# Substitutions in a minibinder against YlqD

An arginine stands amid the hydrophobic side chains of this site on the YlqD protein. Its long aliphatic stem offers a surface for packing and its charged tip donates hydrogen bonds, and both helices of a 69-residue minibinder reach it.

Target sequence: MKVTLQQPIAIKVIVTEDFRRQLVQEAEQSIQKIDDNLSRLTDMTPESESSDQTDPHEVEFNRQRIESERSRLYQMRKELEWRIKEAQSIKDGAELPLQTVQGTVELAVGDNYLDKVSTEVILKDWTVVEIRQG

Starting binder: NRRMIRMFLLWQAFTNYLMEKVRKKVRDDDDDDDDDEDDAEKIIKRIMSMFFELMMFIIDDDDDDDDRR

Computed backbone of the complex, before any changes:
Amino acid sequence: MKVTLQQPIAIKVIVTEDFRRQLVQEAEQSIQKIDDNLSRLTDMTPESESSDQTDPHEVEFNRQRIESERSRLYQMRKELEWRIKEAQSIKDGAELPLQTVQGTVELAVGDNYLDKVSTEVILKDWTVVEIRQG
Amino acid sequence: NRRMIRMFLLWQAFTNYLMEKVRKKVRDDDDDDDDDEDDAEKIIKRIMSMFFELMMFIIDDDDDDDDRR
């Protein structure tokens, strides 16, 4: 007598030098784009102190908008710097959780339940290198 | 796009790691201080929020690359 049950399957990835390098490279590229955007915001800051200024409310609205975007970019930049430091601290060979997917398991009379629980799939550089069960 | 999927999964795994690291620290301390739990929850929310912002930022960059022919 058999029954088929749904079972969560944990997908994990192994930290390799290539995995870490890609993560750091992506963060550094994003920081460079953030720095480019910050430079453009500096170029967009108007010299609005002249006596022929337009509506003062419009000037203040634009200043607040630019400063809000600058603050958002600076926050993102600091988060990326922190993430680079964390990425460099992870040991090679560490297993990181990626996602949980739904699979199935078949149980039959006489089976040892402990042999059929806790299925994990281990990826190394996106290749399945191990499947654990039990 | 396969490259974009790979990038998303890379950042997802790393983000999961960062959140679990924060959760483990709170669990191991055995401290009943409510401030520590509130700080951890705030940090976890920031980590997740930043993951989504980074994904959107990277997507915009990939669209720009497509236009650079």
């Amino acid at each position: 007598m058999k029954v088929t049950l749904q079972q969560p399957i944990a997908i994990k990835v192994i930290v390799t030098e290539d995995f870490r390098r890609q993560l750091v490279q992506e963060a550094e590229q994003s920081i460079q784009k953030i720095d480019d955007n910050l430079s453009r915001l500096t170029d967009m800051t108007p010299e609005s102190e002249s006596s022929d200024q337009t509506d003062p409310h419009e000037v203040e609205f634009n200043r607040q908008r630019i400063e809000s975007e600058r603050s958002r970019l600076y926050q993102m930049r600091k988060e990326l710097e922190w993430r680079i430091k964390e990425a460099q601290s992870i040991k090679d060979g560490a297993e990181l959780p990626l996602q949980t997917v739904q699979g199935t398991v078949e149980l039959a009379v006489g089976d040892n339940y402990l042999d059929k629980v806790s299925t994990e799939v281990i990826l190394k550089d996106w290749t399945v290198v191990e499947i654990r069960q039990g | 796009n396969r490259r974009m999927i790979r990038m998303f999964l890379l950042w997802q795994a790393f983000t999961n790691y960062l959140m679990e690291k924060v959760r483990k620290k709170v669990r191991d301390d055995d401290d009943d201080d409510d401030d520590d739990e509130d700080d951890a929850e705030k940090i976890i929310k920031r980590i997740m929020s930043m993951f989504f912002e980074l994904m959107m930022f990277i997507i915009d960059d990939d669209d720009d690359d497509d236009d650079r022919r």

That arginine is target Arg83. Binder helix 1 lies against it and extends to target Leu98 and Trp126, while helix 2 covers target Met76 and Lys33. All structures and outcomes here come from computation, and none has been confirmed by experiment. Each variant is compared with the current lead, initially the starting binder.

## N16M

Binder Asn16, in helix 1, hydrogen bonds to the backbone of target Pro97 and Leu98. Predicted binding after N16M remains comparable. Methionine only grazes Pro97, but binder Gln12 now bonds to the Leu98 backbone, which may compensate. The lead keeps asparagine.

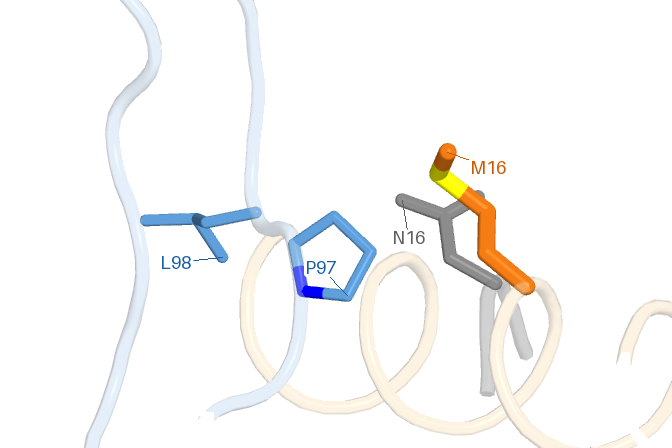
N16M beside target Pro97 and Leu98, with the old side chain gray, the new one orange and target residues blue. These views use one predicted model apiece and draw its polar contacts as dashes; a bond that most other predictions lack is treated as absent in the text.

## L10M and I47P

Binder Leu10, in helix 1, rests against target Phe19, Gln22, Leu23 and Trp126. Binder Ile47, in helix 2, touches target Trp82 and bonds through its backbone to Arg83. In the L10M/I47P variant, the modelled hold on the target is essentially unchanged, and the lead stands. Methionine loses Trp126, while proline keeps isoleucine's contacts, perhaps explaining why a residue that usually strains helices is tolerated.

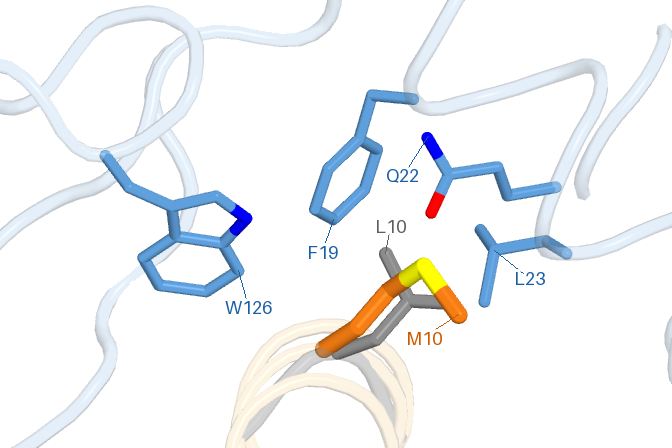
L10M with target Phe19, Gln22, Leu23 and Trp126.

## T15I and Y17F

In helix 1, binder Thr15 hydrogen bonds to target Arg83, and binder Tyr17 lies on target Ile90 and Leu96. As a variant of the current lead, T15I/Y17F is predicted to be a far weaker binder and is dropped. Phenylalanine keeps tyrosine's partners, but isoleucine cannot make the side-chain hydrogen bond, and binder Trp11 loses target Leu23 and Ala27. The missing bond is a plausible cause, though neither substitution is tested alone.

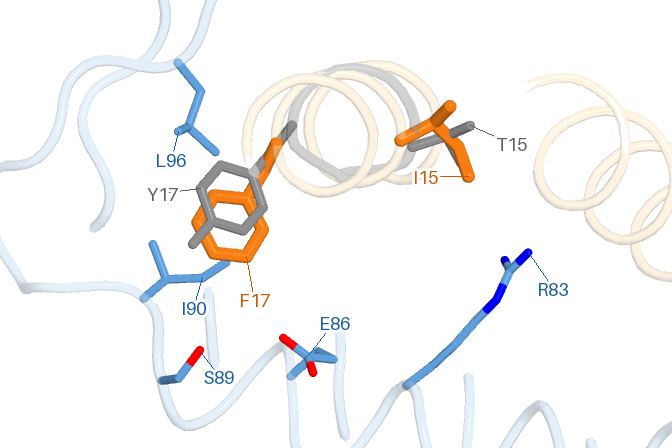
T15I and Y17F with target Arg83, Ile90 and Leu96.

## L10Y and L18V

Binder Leu10 sits by target Phe19 and Leu23; further along helix 1, Leu18 touches target Trp82, Arg83 and Glu86. Computed binding after L10Y/L18V deteriorates sharply, so both leucines stay. Tyrosine hydrogen bonds to target Trp126 but leaves Leu23, valine reaches only Trp82, and binder Ile47 loses its bond to Arg83. Poorer packing at either position could be responsible.

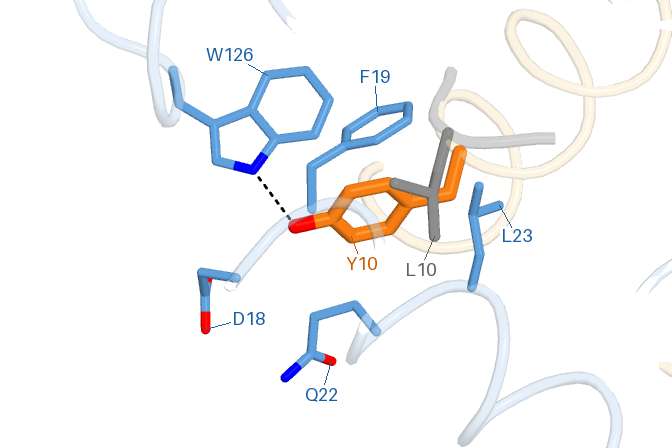
L10Y with target Phe19, Gln22, Leu23 and Trp126.

## F14K

Binder Phe14, in helix 1, nestles among target Leu23, Arg83, Glu86, Ala87 and Ile90. In the F14K variant, the predicted hold is far weaker, and the lead is retained. The binder cannot be placed reliably, so its contacts are unknown. Burying a positive charge in a largely nonpolar pocket beside an arginine is probably costly.

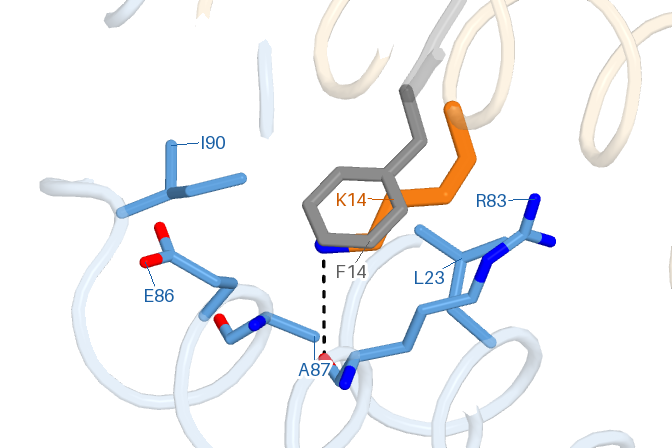
F14K with target Leu23, Arg83, Glu86, Ala87 and Ile90.

## F14M

The same binder phenylalanine, between target Leu23 and Ile90, now becomes methionine. F14M is expected to bind about as well as the current lead, which stays. Methionine keeps the pocket contacts except Arg83, suggesting that hydrophobic bulk matters more here than an aromatic ring.

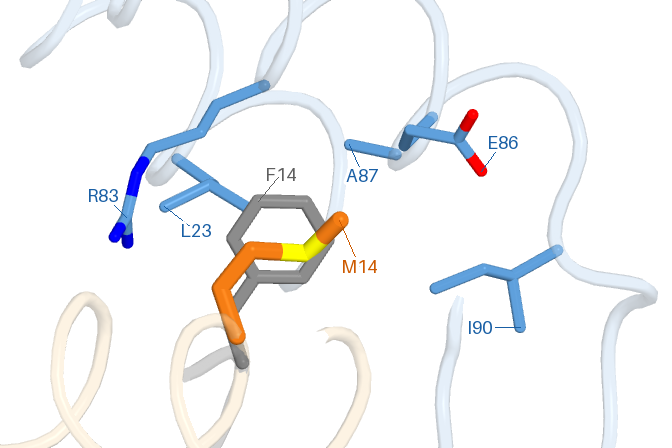
F14M with target Leu23, Arg83, Glu86, Ala87 and Ile90.

## I47Q

Binder Ile47 leans on the ring of target Trp82. Modelled binding after I47Q deteriorates, and the substitution is dropped. Glutamine hydrogen bonds to target Glu79 and Arg83 but gives up Trp82. Polar groups must shed water to pair, so these bonds may not repay the lost packing.

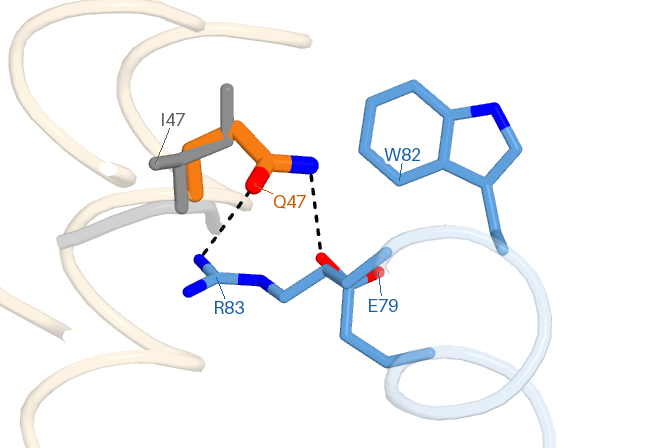
I47Q with target Glu79, Trp82 and Arg83.

## R6L and E53F

Binder Arg6, in helix 1, lies against target Trp126, while binder Glu53, in helix 2, brushes target Arg72 and Met76. In the R6L/E53F variant, the computed hold is weaker, and neither substitution is kept. Leucine retains Trp126 and phenylalanine settles on Met76, yet binder Trp11 and Thr15 lose their interactions with target Arg83. Those losses may matter, but cannot be assigned to either substitution.

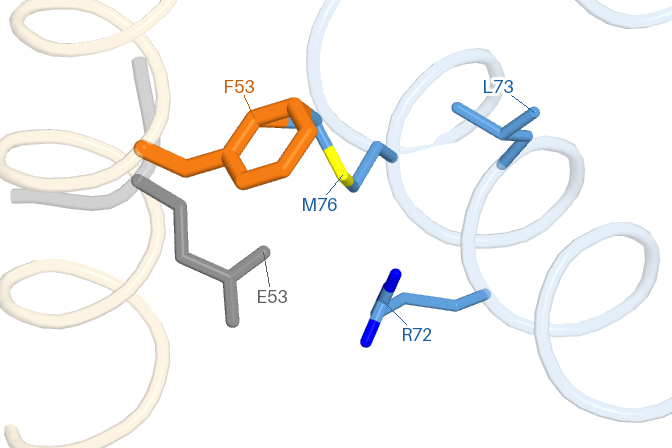
E53F with target Arg72, Leu73 and Met76.

## I47L and D60N

In binder helix 2, Ile47 contacts target Trp82 and Arg83, whereas Asp60 has no lasting partner on the target. I47L/D60N is predicted to be about as effective as the current lead and does not replace it. Leucine preserves the packing and the backbone bond, and Asn60 remains unengaged. Together with proline and glutamine, this suggests that position 47 needs nonpolar contact with Trp82 more than a particular shape.

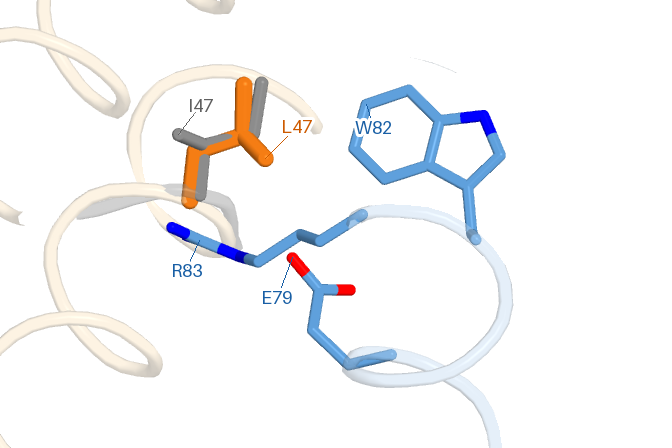
I47L with target Glu79, Trp82 and Arg83.

## L18E and K21R

Binder Leu18 covers target Trp82, Arg83 and Glu86, and its helix 1 neighbor Lys21 forms a salt bridge with Glu86. Predicted binding after L18E/K21R deteriorates, leaving the lead in place. Arginine keeps the bridge and glutamate adds one to Arg83, but leucine's packing and the hydrogen bond from binder Thr15 disappear. Charge pairing seems a poor exchange for them.

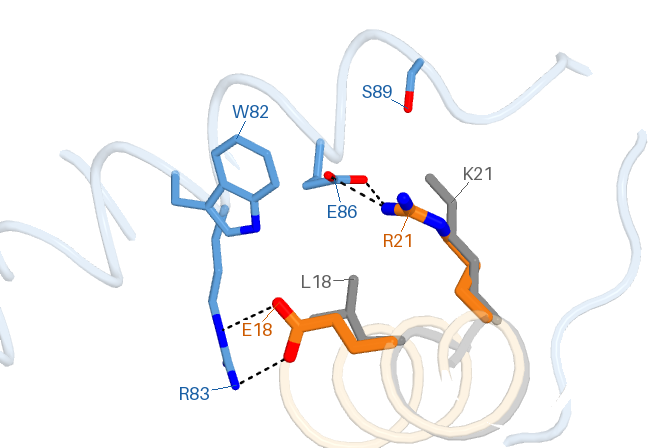
L18E and K21R with target Trp82, Arg83 and Glu86.

## L54I and I58R

In helix 2, binder Leu54 touches target Met76, Leu80 and Arg83, while binder Ile58 scarcely reaches target Glu26 and Ser30. In the L54I/I58R variant, the predicted hold is stronger, and it becomes the current lead.

Isoleucine keeps Met76 and Leu80. The long arginine forms a salt bridge with Glu26 and hydrogen bonds to that residue's backbone and to Ser30, despite the like charge of target Lys33 nearby. Engaging this polar patch sacrifices little packing and probably explains the gain, although the two substitutions are not separated.

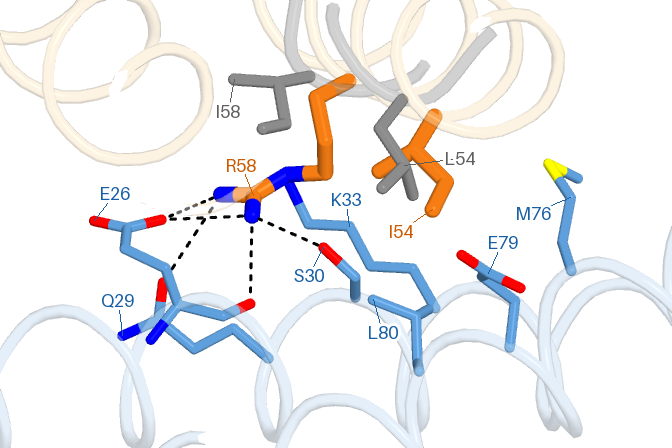
L54I and I58R with target Glu26, Ser30, Lys33, Met76 and Leu80.

## W11F and A13R

In helix 1, binder Trp11 fits among target Leu23, Glu26, Ala27, Leu80 and Arg83, and binder Ala13 faces target Leu98. As a variant of the current lead, W11F/A13R is computed to be a far weaker binder and is discarded. No dependable bound arrangement emerges. Arginine might crowd the space alanine occupies, but this pair alone cannot show which substitution does the harm.

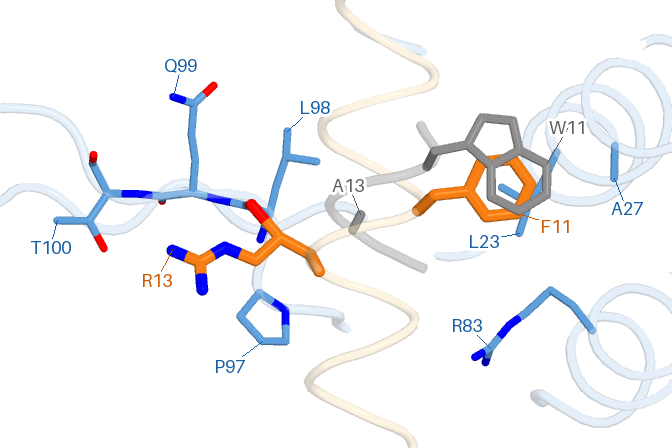
W11F and A13R with target Leu23, Ala27, Arg83 and Leu98.

## Q12L and T15N

In binder helix 1, Gln12 touches target Leu98 and Thr15 bonds to target Arg83. Modelled binding after Q12L/T15N remains comparable, so the lead stands. Leucine still meets Leu98, and asparagine maintains the Arg83 hydrogen bond. The contrast with isoleucine supports a need for a polar side chain at position 15.

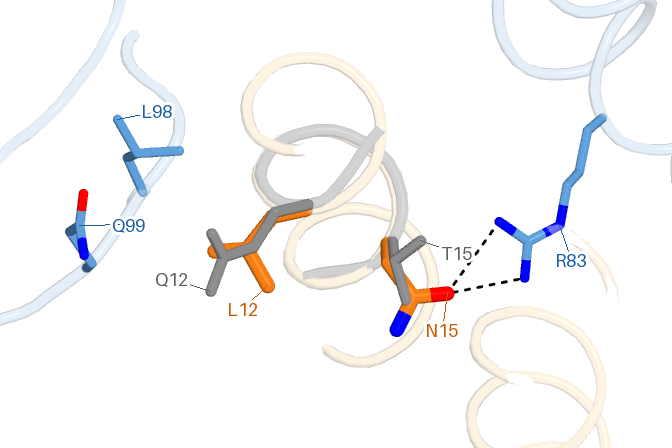
Q12L and T15N with target Arg83, Leu98 and Gln99.

## A13H and D61F

Binder Ala13 abuts target Leu98, and binder Asp61, in helix 2, forms a salt bridge with target Lys33. In the A13H/D61F variant, the expected hold is far weaker, and both substitutions are dropped. Histidine reaches further, to target Val13, Phe19 and Leu96, and bonds to the target Pro97 backbone, while binder Asn16 loses that partner. Phenylalanine touches Lys33 without pairing its charge. Crowding or the lost bridge could outweigh the added contacts.

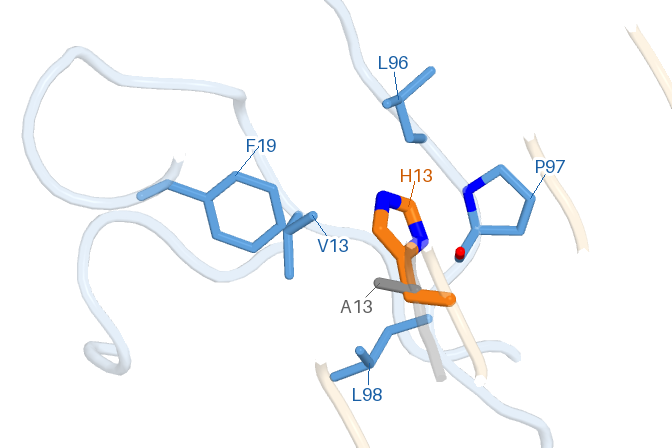
A13H with target Val13, Phe19, Leu96, Pro97 and Leu98.

## K21N and F57D

Binder Lys21 pairs with target Glu86, and binder Phe57, in helix 2, spans target Lys33, Ile34, Asn37, Leu73 and Met76. K21N/F57D is predicted to be a weaker binder than the current lead and is set aside. Asparagine finds no stable partner, and aspartate makes only a backbone hydrogen bond to Lys33. Losing the salt bridge, the ring's packing or both likely accounts for this.

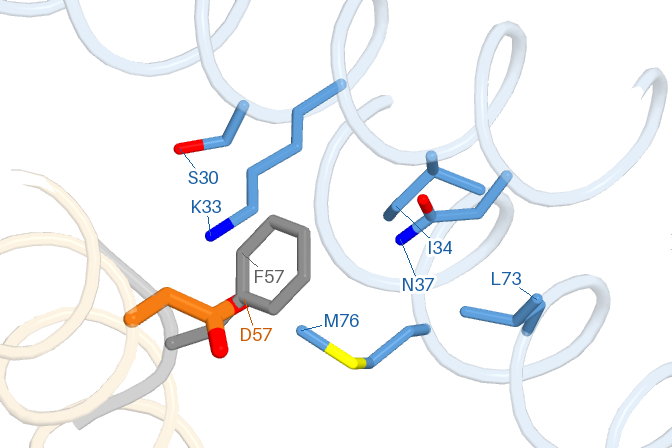
F57D with target Lys33, Ile34, Asn37, Leu73 and Met76.

## W11F

Binder Trp11 contacts target Leu23, Glu26, Ala27, Leu80 and Arg83. Predicted binding after W11F alone improves, and the substitution joins the lead. Phenylalanine keeps all these partners except Arg83, and binder Arg58 now rests against target Lys33. The smaller ring may fit more easily, though the contacts do not clearly explain the gain. The earlier W11F/A13R loss now points to A13R.

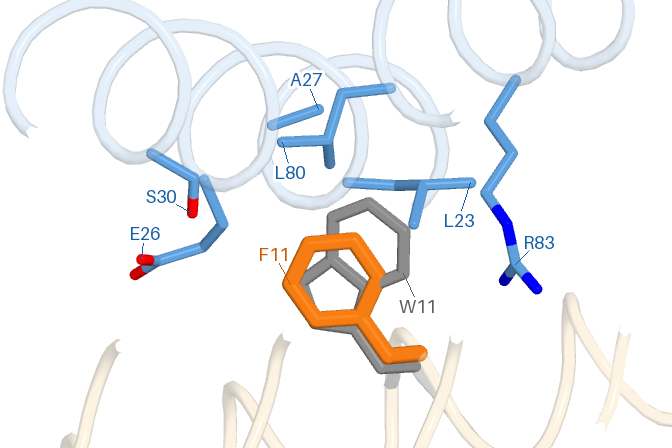
W11F with target Leu23, Glu26, Ala27, Leu80 and Arg83.

## What YlqD wants from a binder

The best design overall carries W11F, L54I and I58R. It is predicted to bind better than the start, with a confidently modelled interface.

Final binder: NRRMIRMFLLFQAFTNYLMEKVRKKVRDDDDDDDDDEDDAEKIIKRIMSMFFEIMMFRIDDDDDDDDRR

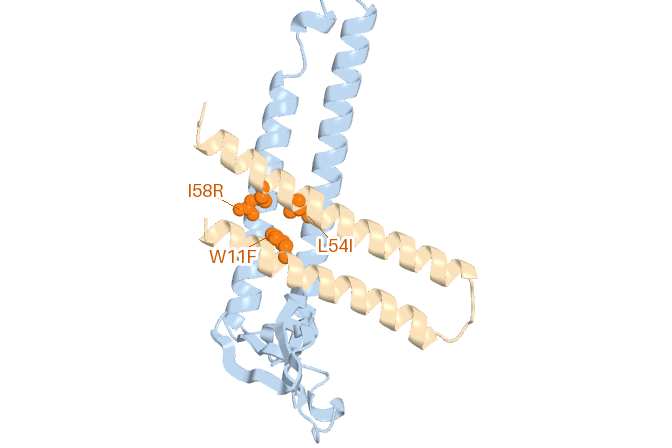
The final complex, with the target pale blue, the binder pale orange and the W11F, L54I and I58R side chains as orange spheres.

The predictions favor a hydrophobic face on binder helix 1, built from Leu10, Phe11, phenylalanine or methionine at 14, and Leu18. Position 13 appears best kept small beside target Leu98, and position 15 suits threonine or asparagine, which can hydrogen bond to target Arg83.

On helix 2, they favor nonpolar side chains at 47, against target Trp82, and at 54 and 57, around target Met76. Complementary charges border this core: binder Arg58 pairs with target Glu26, binder Asp61 with target Lys33, and, from helix 1, binder Lys21 with target Glu86. Several of these preferences rest on paired substitutions and remain tentative.

The predictions disfavor lysine in the position 14 pocket, bulky residues at 13, and polar replacements that surrender packing at 18, 47 or 57, even when they bring a new hydrogen bond or salt bridge.